Side-chain replacements in an antibody Fv modelled against an ArsR family regulator

The target was an ArsR family transcriptional regulator from Alteraurantiacibacter, or possibly one domain of it: MNESLDPKLDQAFAALSDPTRRAILRQLARGEASVGEIALHHPISQPAISRHLKVLEEAGLVETVRSAQARPRRLRPDGMVRAQRFLDEMAAYWPDRFDRLGQFLEQERDHK

The starting design was an antibody Fv: VH: QVQLQQSGAELVKPGASVKLSCKASGYTDTDYGDYWVKQRPGQGLEWIGEIVTDFGITNFNEKFKSKATLTVDKSSSTAYMQLSSLTSEDSAVYYCTRDLEKVYWGQGTLVTVSA VL: DIQMTQSPASLSVSVGETVTITCRASENINYDLAWYQQKQGKSPQLLVYAAKKLADGVPSRFSGSGSGTQYSLKINSLQSEDFGSYYCQHHDEDPWTFGGGTKLEIK

Folding the sequences together gives this model.
Amino acid sequence: MNESLDPKLDQAFAALSDPTRRAILRQLARGEASVGEIALHHPISQPAISRHLKVLEEAGLVETVRSAQARPRRLRPDGMVRAQRFLDEMAAYWPDRFDRLGQFLEQERDHK
Amino acid sequence: QVQLQQSGAELVKPGASVKLSCKASGYTDTDYGDYWVKQRPGQGLEWIGEIVTDFGITNFNEKFKSKATLTVDKSSSTAYMQLSSLTSEDSAVYYCTRDLEKVYWGQGTLVTVSA
Amino acid sequence: DIQMTQSPASLSVSVGETVTITCRASENINYDLAWYQQKQGKSPQLLVYAAKKLADGVPSRFSGSGSGTQYSLKINSLQSEDFGSYYCQHHDEDPWTFGGGTKLEIK
């Protein structure tokens, strides 16, 4: 495999690019839930909810708690690390955007 | 209107293989999941397995893992199930489904395994 | 695997009667249950999802209830088009097993 390729990074962003999956992630940020509990709050079929959860699990963003009753899904604690690391790298290439804002805010404080 | 059209009835001999098809029309989405269901005459429904176009995810009922192979041709919006090493217990109607805004069902394909 | 035990296996009833079909899961599936109707010679059609939500176009005489391991489908004031077979199915984990079915016949 080419060293510049990162299929797990591709999976993470592909998983995040769907509004239903983002809504599911927001729900799971508030607490773990079973497939049925998630389906109660979404206007799509249970198989479609299951599909979205499997995509999120394959991307490493969600996991199933198999030792708990009803096998709830929850956010993986480290699920966002790969995507966050990439975004942090990109922010380093655009330091002047953040530096300009910071310099502007410091100028506003200093000139007051 | 979304429709799933399954391939025609099959009459096959024990030990053979058969490949069933399920073609979707009436929509343009390329991200979906399909699952397949077996129904023997006068009997209930059994979930065989699924294929999800996202990341190529497949999952099987362990009972069917060595019996069924699932594939999808996204360009033609067609799902396939191959059944191998057929026995009389494989004689059934096989349904495909597709999970879009709701779950759509094909009309079923009758497979008859007869010596 | 999670097994679904559905009862009764068959039922003879008249138009206008109220029918209740039950489904028990071998493990807690917490609303992760669908009900399907299958008329003779036809593919199954979704009636209820998430244990209690009606699918689009399903008459209000159908209702689903339950939680945990115990679930029910109720048909009030049964109509002639309601005869056929009914199945529960869970989607909690693979495999997505079905109940054994309930055949609803005209008395």

Heavy-chain (HC) and light-chain (LC) residues are numbered sequentially along each chain, and residues without a chain label belong to the target. All structures were computed, and every statement about binding is a prediction from a modelled interface, not a measurement.

The site was largely helical, with adjoining loops. The LC lay over the stretch from Ser34 to Gln46 and directed acidic side chains towards Arg66 and Arg71. The HC reached Arg21, Arg51 and a patch around Ala14 and Val55, while both chains met at Pro47 and Lys54. Each candidate was built from, and compared with, the best design so far, termed the reference.

1. The first candidate combined HC aspartate 99 to tyrosine with LC histidine 91 to glycine. HC Asp99 had rested against Ala48 and formed a salt bridge with Arg51; LC His91 had touched Gln46 and Pro47, with a backbone hydrogen bond to Ser50. The pair was predicted to be a neutral change and was not retained. The tyrosine packed against Pro47 and Arg51, whereas the glycine only grazed Val35 and Gln46. New packing may have offset the lost interactions, but the two effects could not be separated.

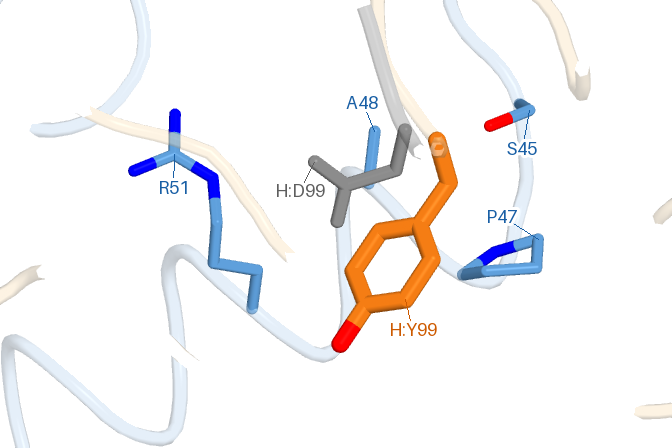
HC aspartate 99 to tyrosine, with the old side chain in gray, the new one in orange, and target Ser45, Pro47, Ala48 and Arg51 in blue. The close-ups each come from a single predicted structure, whose polar contacts are dashed; the discussion ignores those that don't recur across predictions.

2. LC tyrosine 31 to asparagine replaced a CDR-L1 ring that lay against Gly36 and Leu40. Predicted affinity fell, and the reference stood. The candidate could not be placed reliably on the target, so its contacts were unknown. A short polar amide would probably cover this nonpolar surface less well than an aromatic ring.

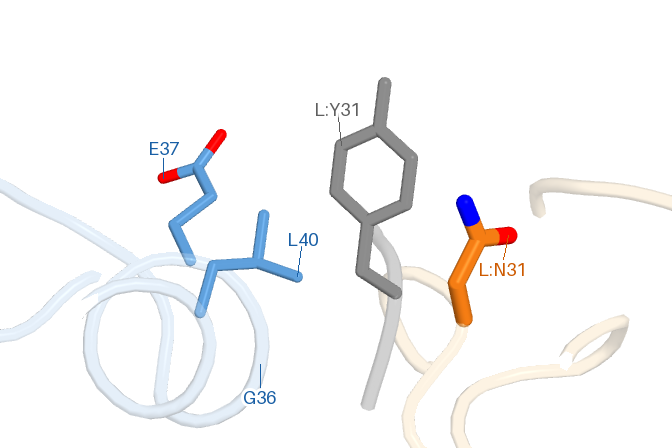
LC tyrosine 31 to asparagine, shown with Gly36, Glu37 and Leu40.

3. LC alanine 34 to serine altered a CDR-L1 residue in marginal contact with Gln46. The replacement was computed to be binding-neutral and was set aside. Serine remained equally peripheral, suggesting that its hydroxyl found no useful partner.

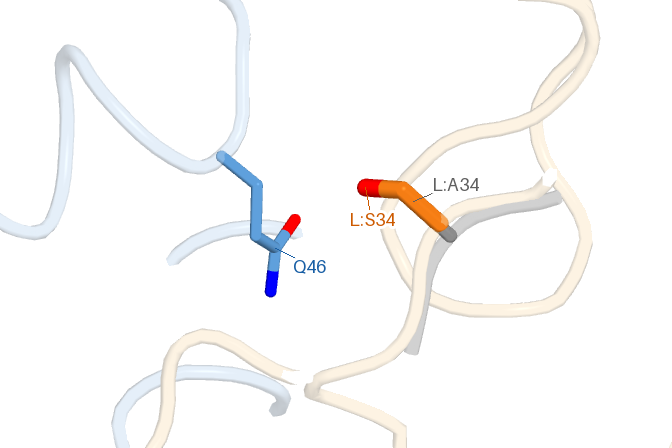
LC alanine 34 to serine, shown with Gln46.

4. HC glutamate 50 to tyrosine exchanged a CDR-H2 residue that packed against Lys54 and paired with its charge. The candidate was predicted to perform like the reference, which was kept. Tyrosine only brushed Arg51. Nearby, HC Asp54 lost its salt bridge to Arg21, while HC Asp31 gained bridges to Arg21 and Arg51 but approached the like-charged Asp18. This rearrangement, or the continued pairing of LC Asp94 with Lys54, may have cushioned the loss.

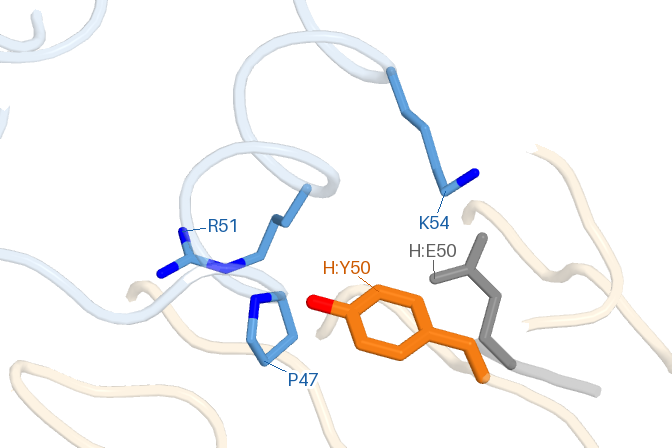
HC glutamate 50 to tyrosine, shown with Pro47, Arg51 and Lys54.

5. LC aspartate 32 to serine affected a CDR-L1 residue that touched Val35 and hydrogen-bonded to Gln46. In the model, the candidate bound better, and it became the reference. Serine formed a hydrogen bond to the backbone of Gly36, and further contacts appeared between LC Asn28 and Gln69, LC Tyr49 and Ser45, and LC Lys53 and the backbone of His42. Burying a carboxylate without a positive partner is costly, so a small neutral hydroxyl probably suited this confined position better.

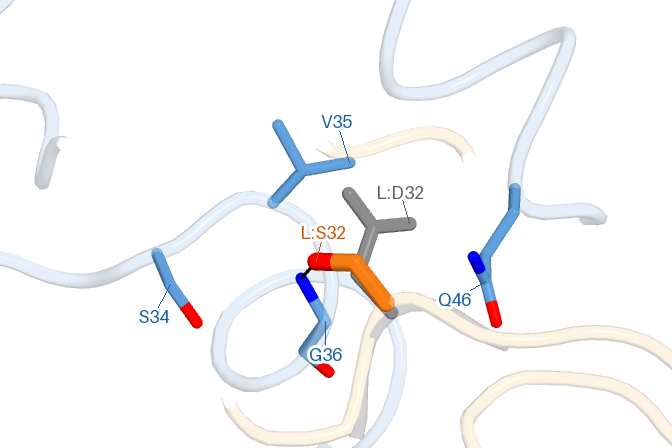
LC aspartate 32 to serine, shown with Ser34, Val35, Gly36 and Gln46.

6. LC aspartate 94 to leucine replaced a CDR-L3 residue that formed a salt bridge with Lys54. The result was predicted to be a much worse binder and was discarded. Leucine packed against the lysine but could not balance its charge. HC Asp54 also lost its bridges to Arg21 and Arg51, which HC Asp31 took over. Set beside candidate 4, this suggested that LC Asp94 was the more important of the acidic partners of Lys54.

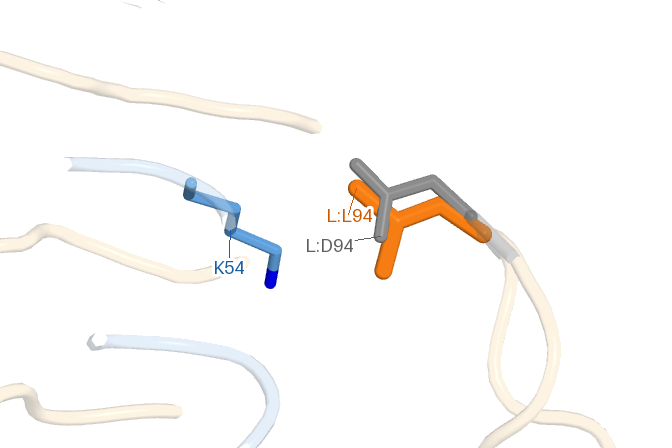
LC aspartate 94 to leucine, shown with Lys54.

7. LC histidine 91 to asparagine changed a CDR-L3 residue that, in the current reference, hydrogen-bonded to Gln46 and packed against it and Pro47. Computed affinity rose, and the replacement was carried forward. Asparagine hydrogen-bonded to both the backbone and the side chain of Gln46. A compact amide, able to donate and accept, probably matched this site better than the imidazole ring. The gain came despite losses elsewhere, including the bridge from HC Asp54 to Arg51.

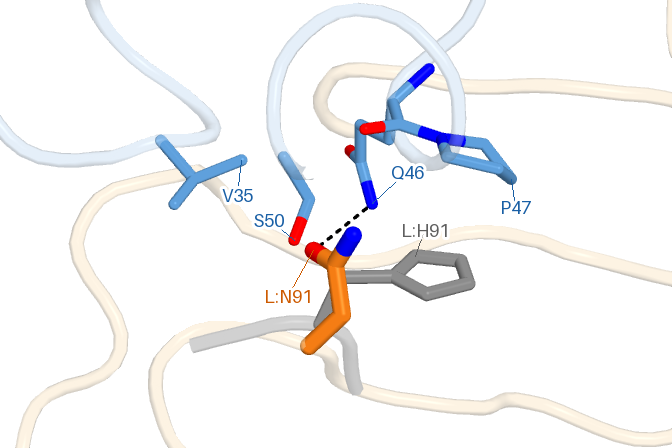
LC histidine 91 to asparagine, shown with Val35, Gln46, Pro47 and Ser50.

8. HC tyrosine 35 to arginine was combined with LC alanine 50 to serine. The tyrosine had rested on Pro47; the alanine had touched Ala39 and Leu40, with a backbone hydrogen bond to Gln46. Together they were predicted to hinder binding, and neither was kept. Arginine still touched Pro47 and bonded to its backbone, while serine added hydrogen bonds to the Gly36 backbone and Gln46. However, LC Leu33 and LC Asn91 each lost a hydrogen bond to Gln46. Disturbance of that network, or added positive charge facing a basic surface, could have been responsible.

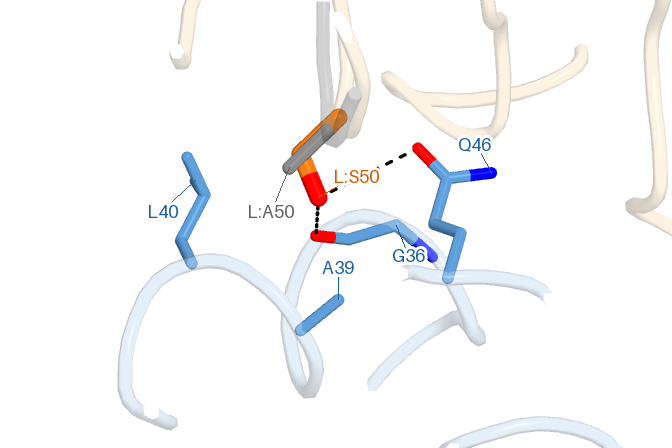
LC alanine 50 to serine, shown with Gly36, Ala39, Leu40 and Gln46.

9. HC valine 52 to isoleucine was combined with HC valine 103 to leucine. These residues, in CDR-H2 and CDR-H3, had packed against Arg51 and Pro47 respectively. The candidate was predicted to outperform the reference and took its place. Isoleucine reached Lys54 as well as Arg51, leucine stayed on Pro47, and HC Asp54 regained its bridge to Arg51. Slightly larger aliphatic groups probably filled the interface more completely, although neither replacement was tested alone.

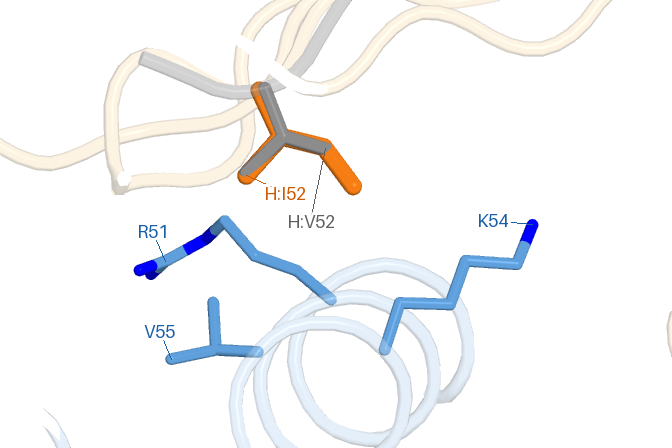
HC valine 52 to isoleucine, shown with Arg51, Lys54 and Val55.

10. HC threonine 53 to valine and LC alanine 55 to valine involved CDR-H2 and CDR-L2 residues with no persistent target contact. The modelled candidate bound about equally well and was not adopted. Neither valine engaged the target. HC Asp54 lost its bridges to Arg21 and Arg51 while HC Asp31 paired with Arg21, suggesting some latitude in how these arginines were met.

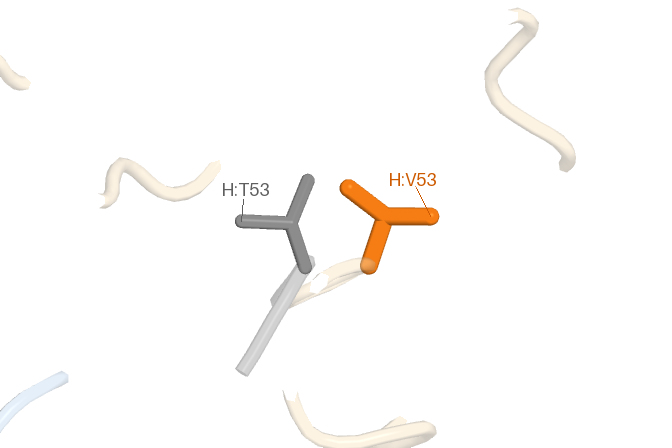
HC threonine 53 to valine, with no target residue near enough to be drawn.

11. HC aspartate 31 to isoleucine was combined with LC serine 32 to tyrosine. The aspartate had only skimmed Arg51, whereas the serine bonded to the Gly36 backbone. The candidate was predicted to be a far worse binder and was dropped. No dependable model of the complex emerged. A bulky ring might well have crowded the space that serine occupied, but removal of an acid near Arg51 could also have contributed.

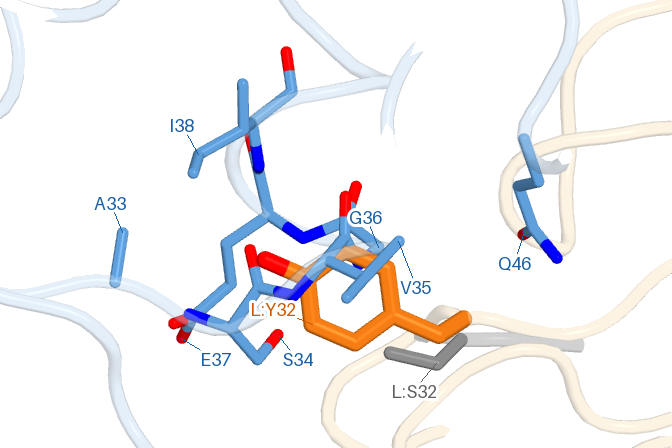
LC serine 32 to tyrosine, laid onto the earlier design's pose and shown with Ser34, Val35, Gly36, Glu37 and Gln46.

12. LC asparagine 30 to serine was paired with LC alanine 55 to valine. The asparagine had touched Ser34 and Glu37 and made a backbone hydrogen bond to Ser34; the alanine had no lasting contact. Predicted affinity was essentially flat, leaving the reference unchanged. Serine kept the backbone bond but gave up the packing, which apparently mattered little, and valine again made no steady contact.

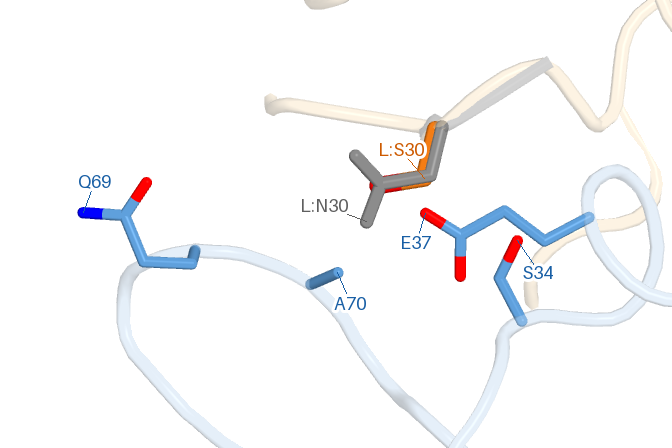
LC asparagine 30 to serine, shown with Ser34, Glu37, Gln69 and Ala70.

13. HC aspartate 99 to glutamate was combined with LC alanine 50 to phenylalanine. The aspartate had touched Ala48 and bridged to Arg51, while the alanine sat against Ala39 and Leu40 and bonded through its backbone to Gln46. The pair was predicted to hinder binding severely and was not kept. Glutamate retained the charge but lost the salt bridge. Phenylalanine packed against Ala39, Pro47 and Ile49, and the backbone bonds from LC positions 33 and 50 to Gln46 disappeared. Because candidate 1 had tolerated losing the same salt bridge, disruption by the large ring seemed the likelier cause, though it was not isolated.

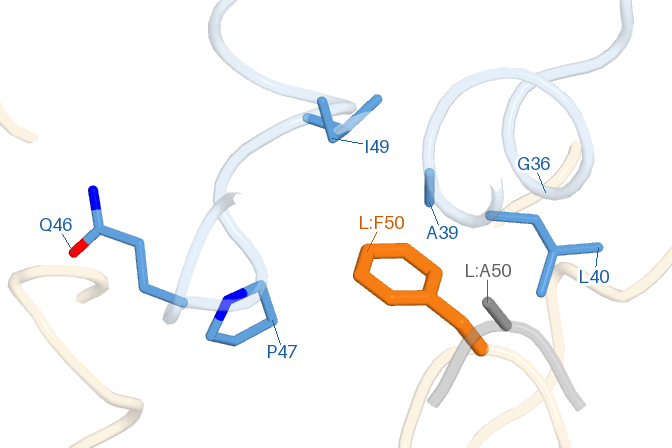
LC alanine 50 to phenylalanine, shown with Ala39, Leu40, Gln46, Pro47 and Ile49.

14. LC asparagine 30 to serine was next made alone, at the position touching Ser34 and Glu37. The candidate was expected to perform like the reference and was not retained. The backbone bond to Ser34 again survived, supporting the inference that the main chain mattered more here than the amide.

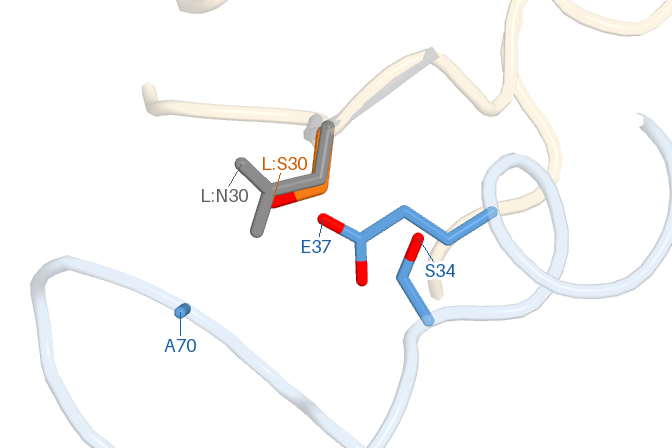
LC asparagine 30 to serine as a single replacement, shown with Ser34, Glu37 and Ala70.

15. LC lysine 52 to leucine changed a CDR-L2 residue lying against Leu40. In the model, the candidate bound much the same, and the reference remained. Leucine preserved the contact, suggesting that the lysine had contributed through its hydrocarbon portion more than its charge.

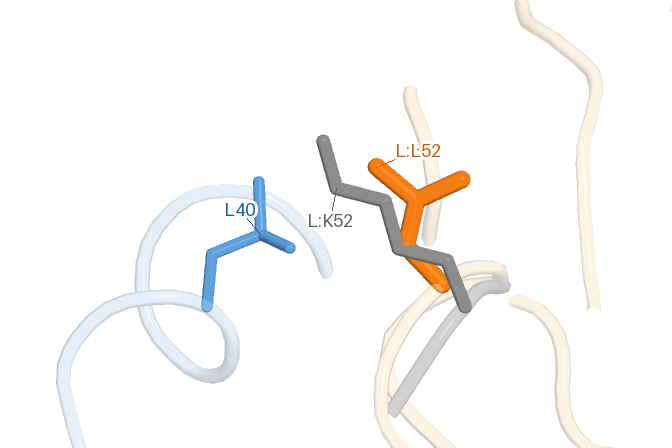
LC lysine 52 to leucine, shown with Leu40.

The best design overall was candidate 9, which carried LC Ser32, LC Asn91, HC Ile52 and HC Leu103: VH: QVQLQQSGAELVKPGASVKLSCKASGYTDTDYGDYWVKQRPGQGLEWIGEIITDFGITNFNEKFKSKATLTVDKSSSTAYMQLSSLTSEDSAVYYCTRDLEKLYWGQGTLVTVSA VL: DIQMTQSPASLSVSVGETVTITCRASENINYSLAWYQQKQGKSPQLLVYAAKKLADGVPSRFSGSGSGTQYSLKINSLQSEDFGSYYCQHNDEDPWTFGGGTKLEIK

Its interface was modelled with confidence, and it was predicted to bind far better than the starting design.

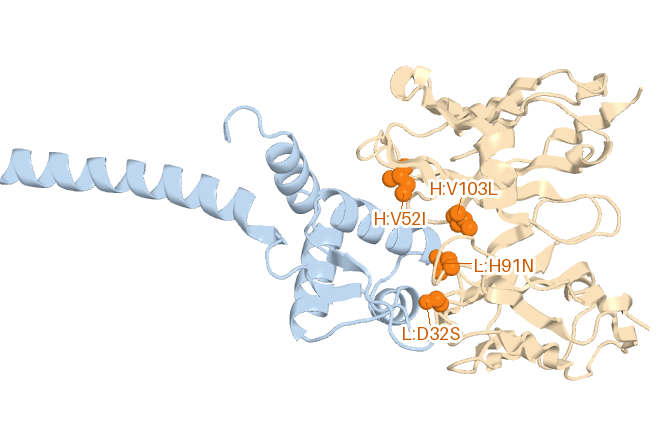
The final complex, with the target in pale blue, the binder in pale orange, and side chains that differ from the start as orange spheres.

Taken together, the predictions favored compact, neutral hydrogen-bonding residues around Gly36 and Gln46, namely serine at LC 32 and asparagine at LC 91. They favored an aromatic ring at LC 31 over Gly36 and Leu40, an acid at LC 94 opposite Lys54, and, as a pair, larger aliphatic residues at HC 52 and HC 103 against Arg51, Lys54 and Pro47. The salt bridges from LC Glu27, Asp92 and Glu93 to the Arg66 and Arg71 region, and the packing of HC Phe55 and Ile57 around Val55, were present in the final model, but those positions were never varied. LC positions 30, 34, 52 and 55 and HC position 50 tolerated the replacements tried. The predictions argued against shrinking LC Tyr31 to asparagine or making LC Asp94 hydrophobic. Less certainly, because the evidence came from paired replacements, they disfavored bulky rings at LC 32 or LC 50, arginine at HC 35, and changes that disturbed the hydrogen bonds to Gln46.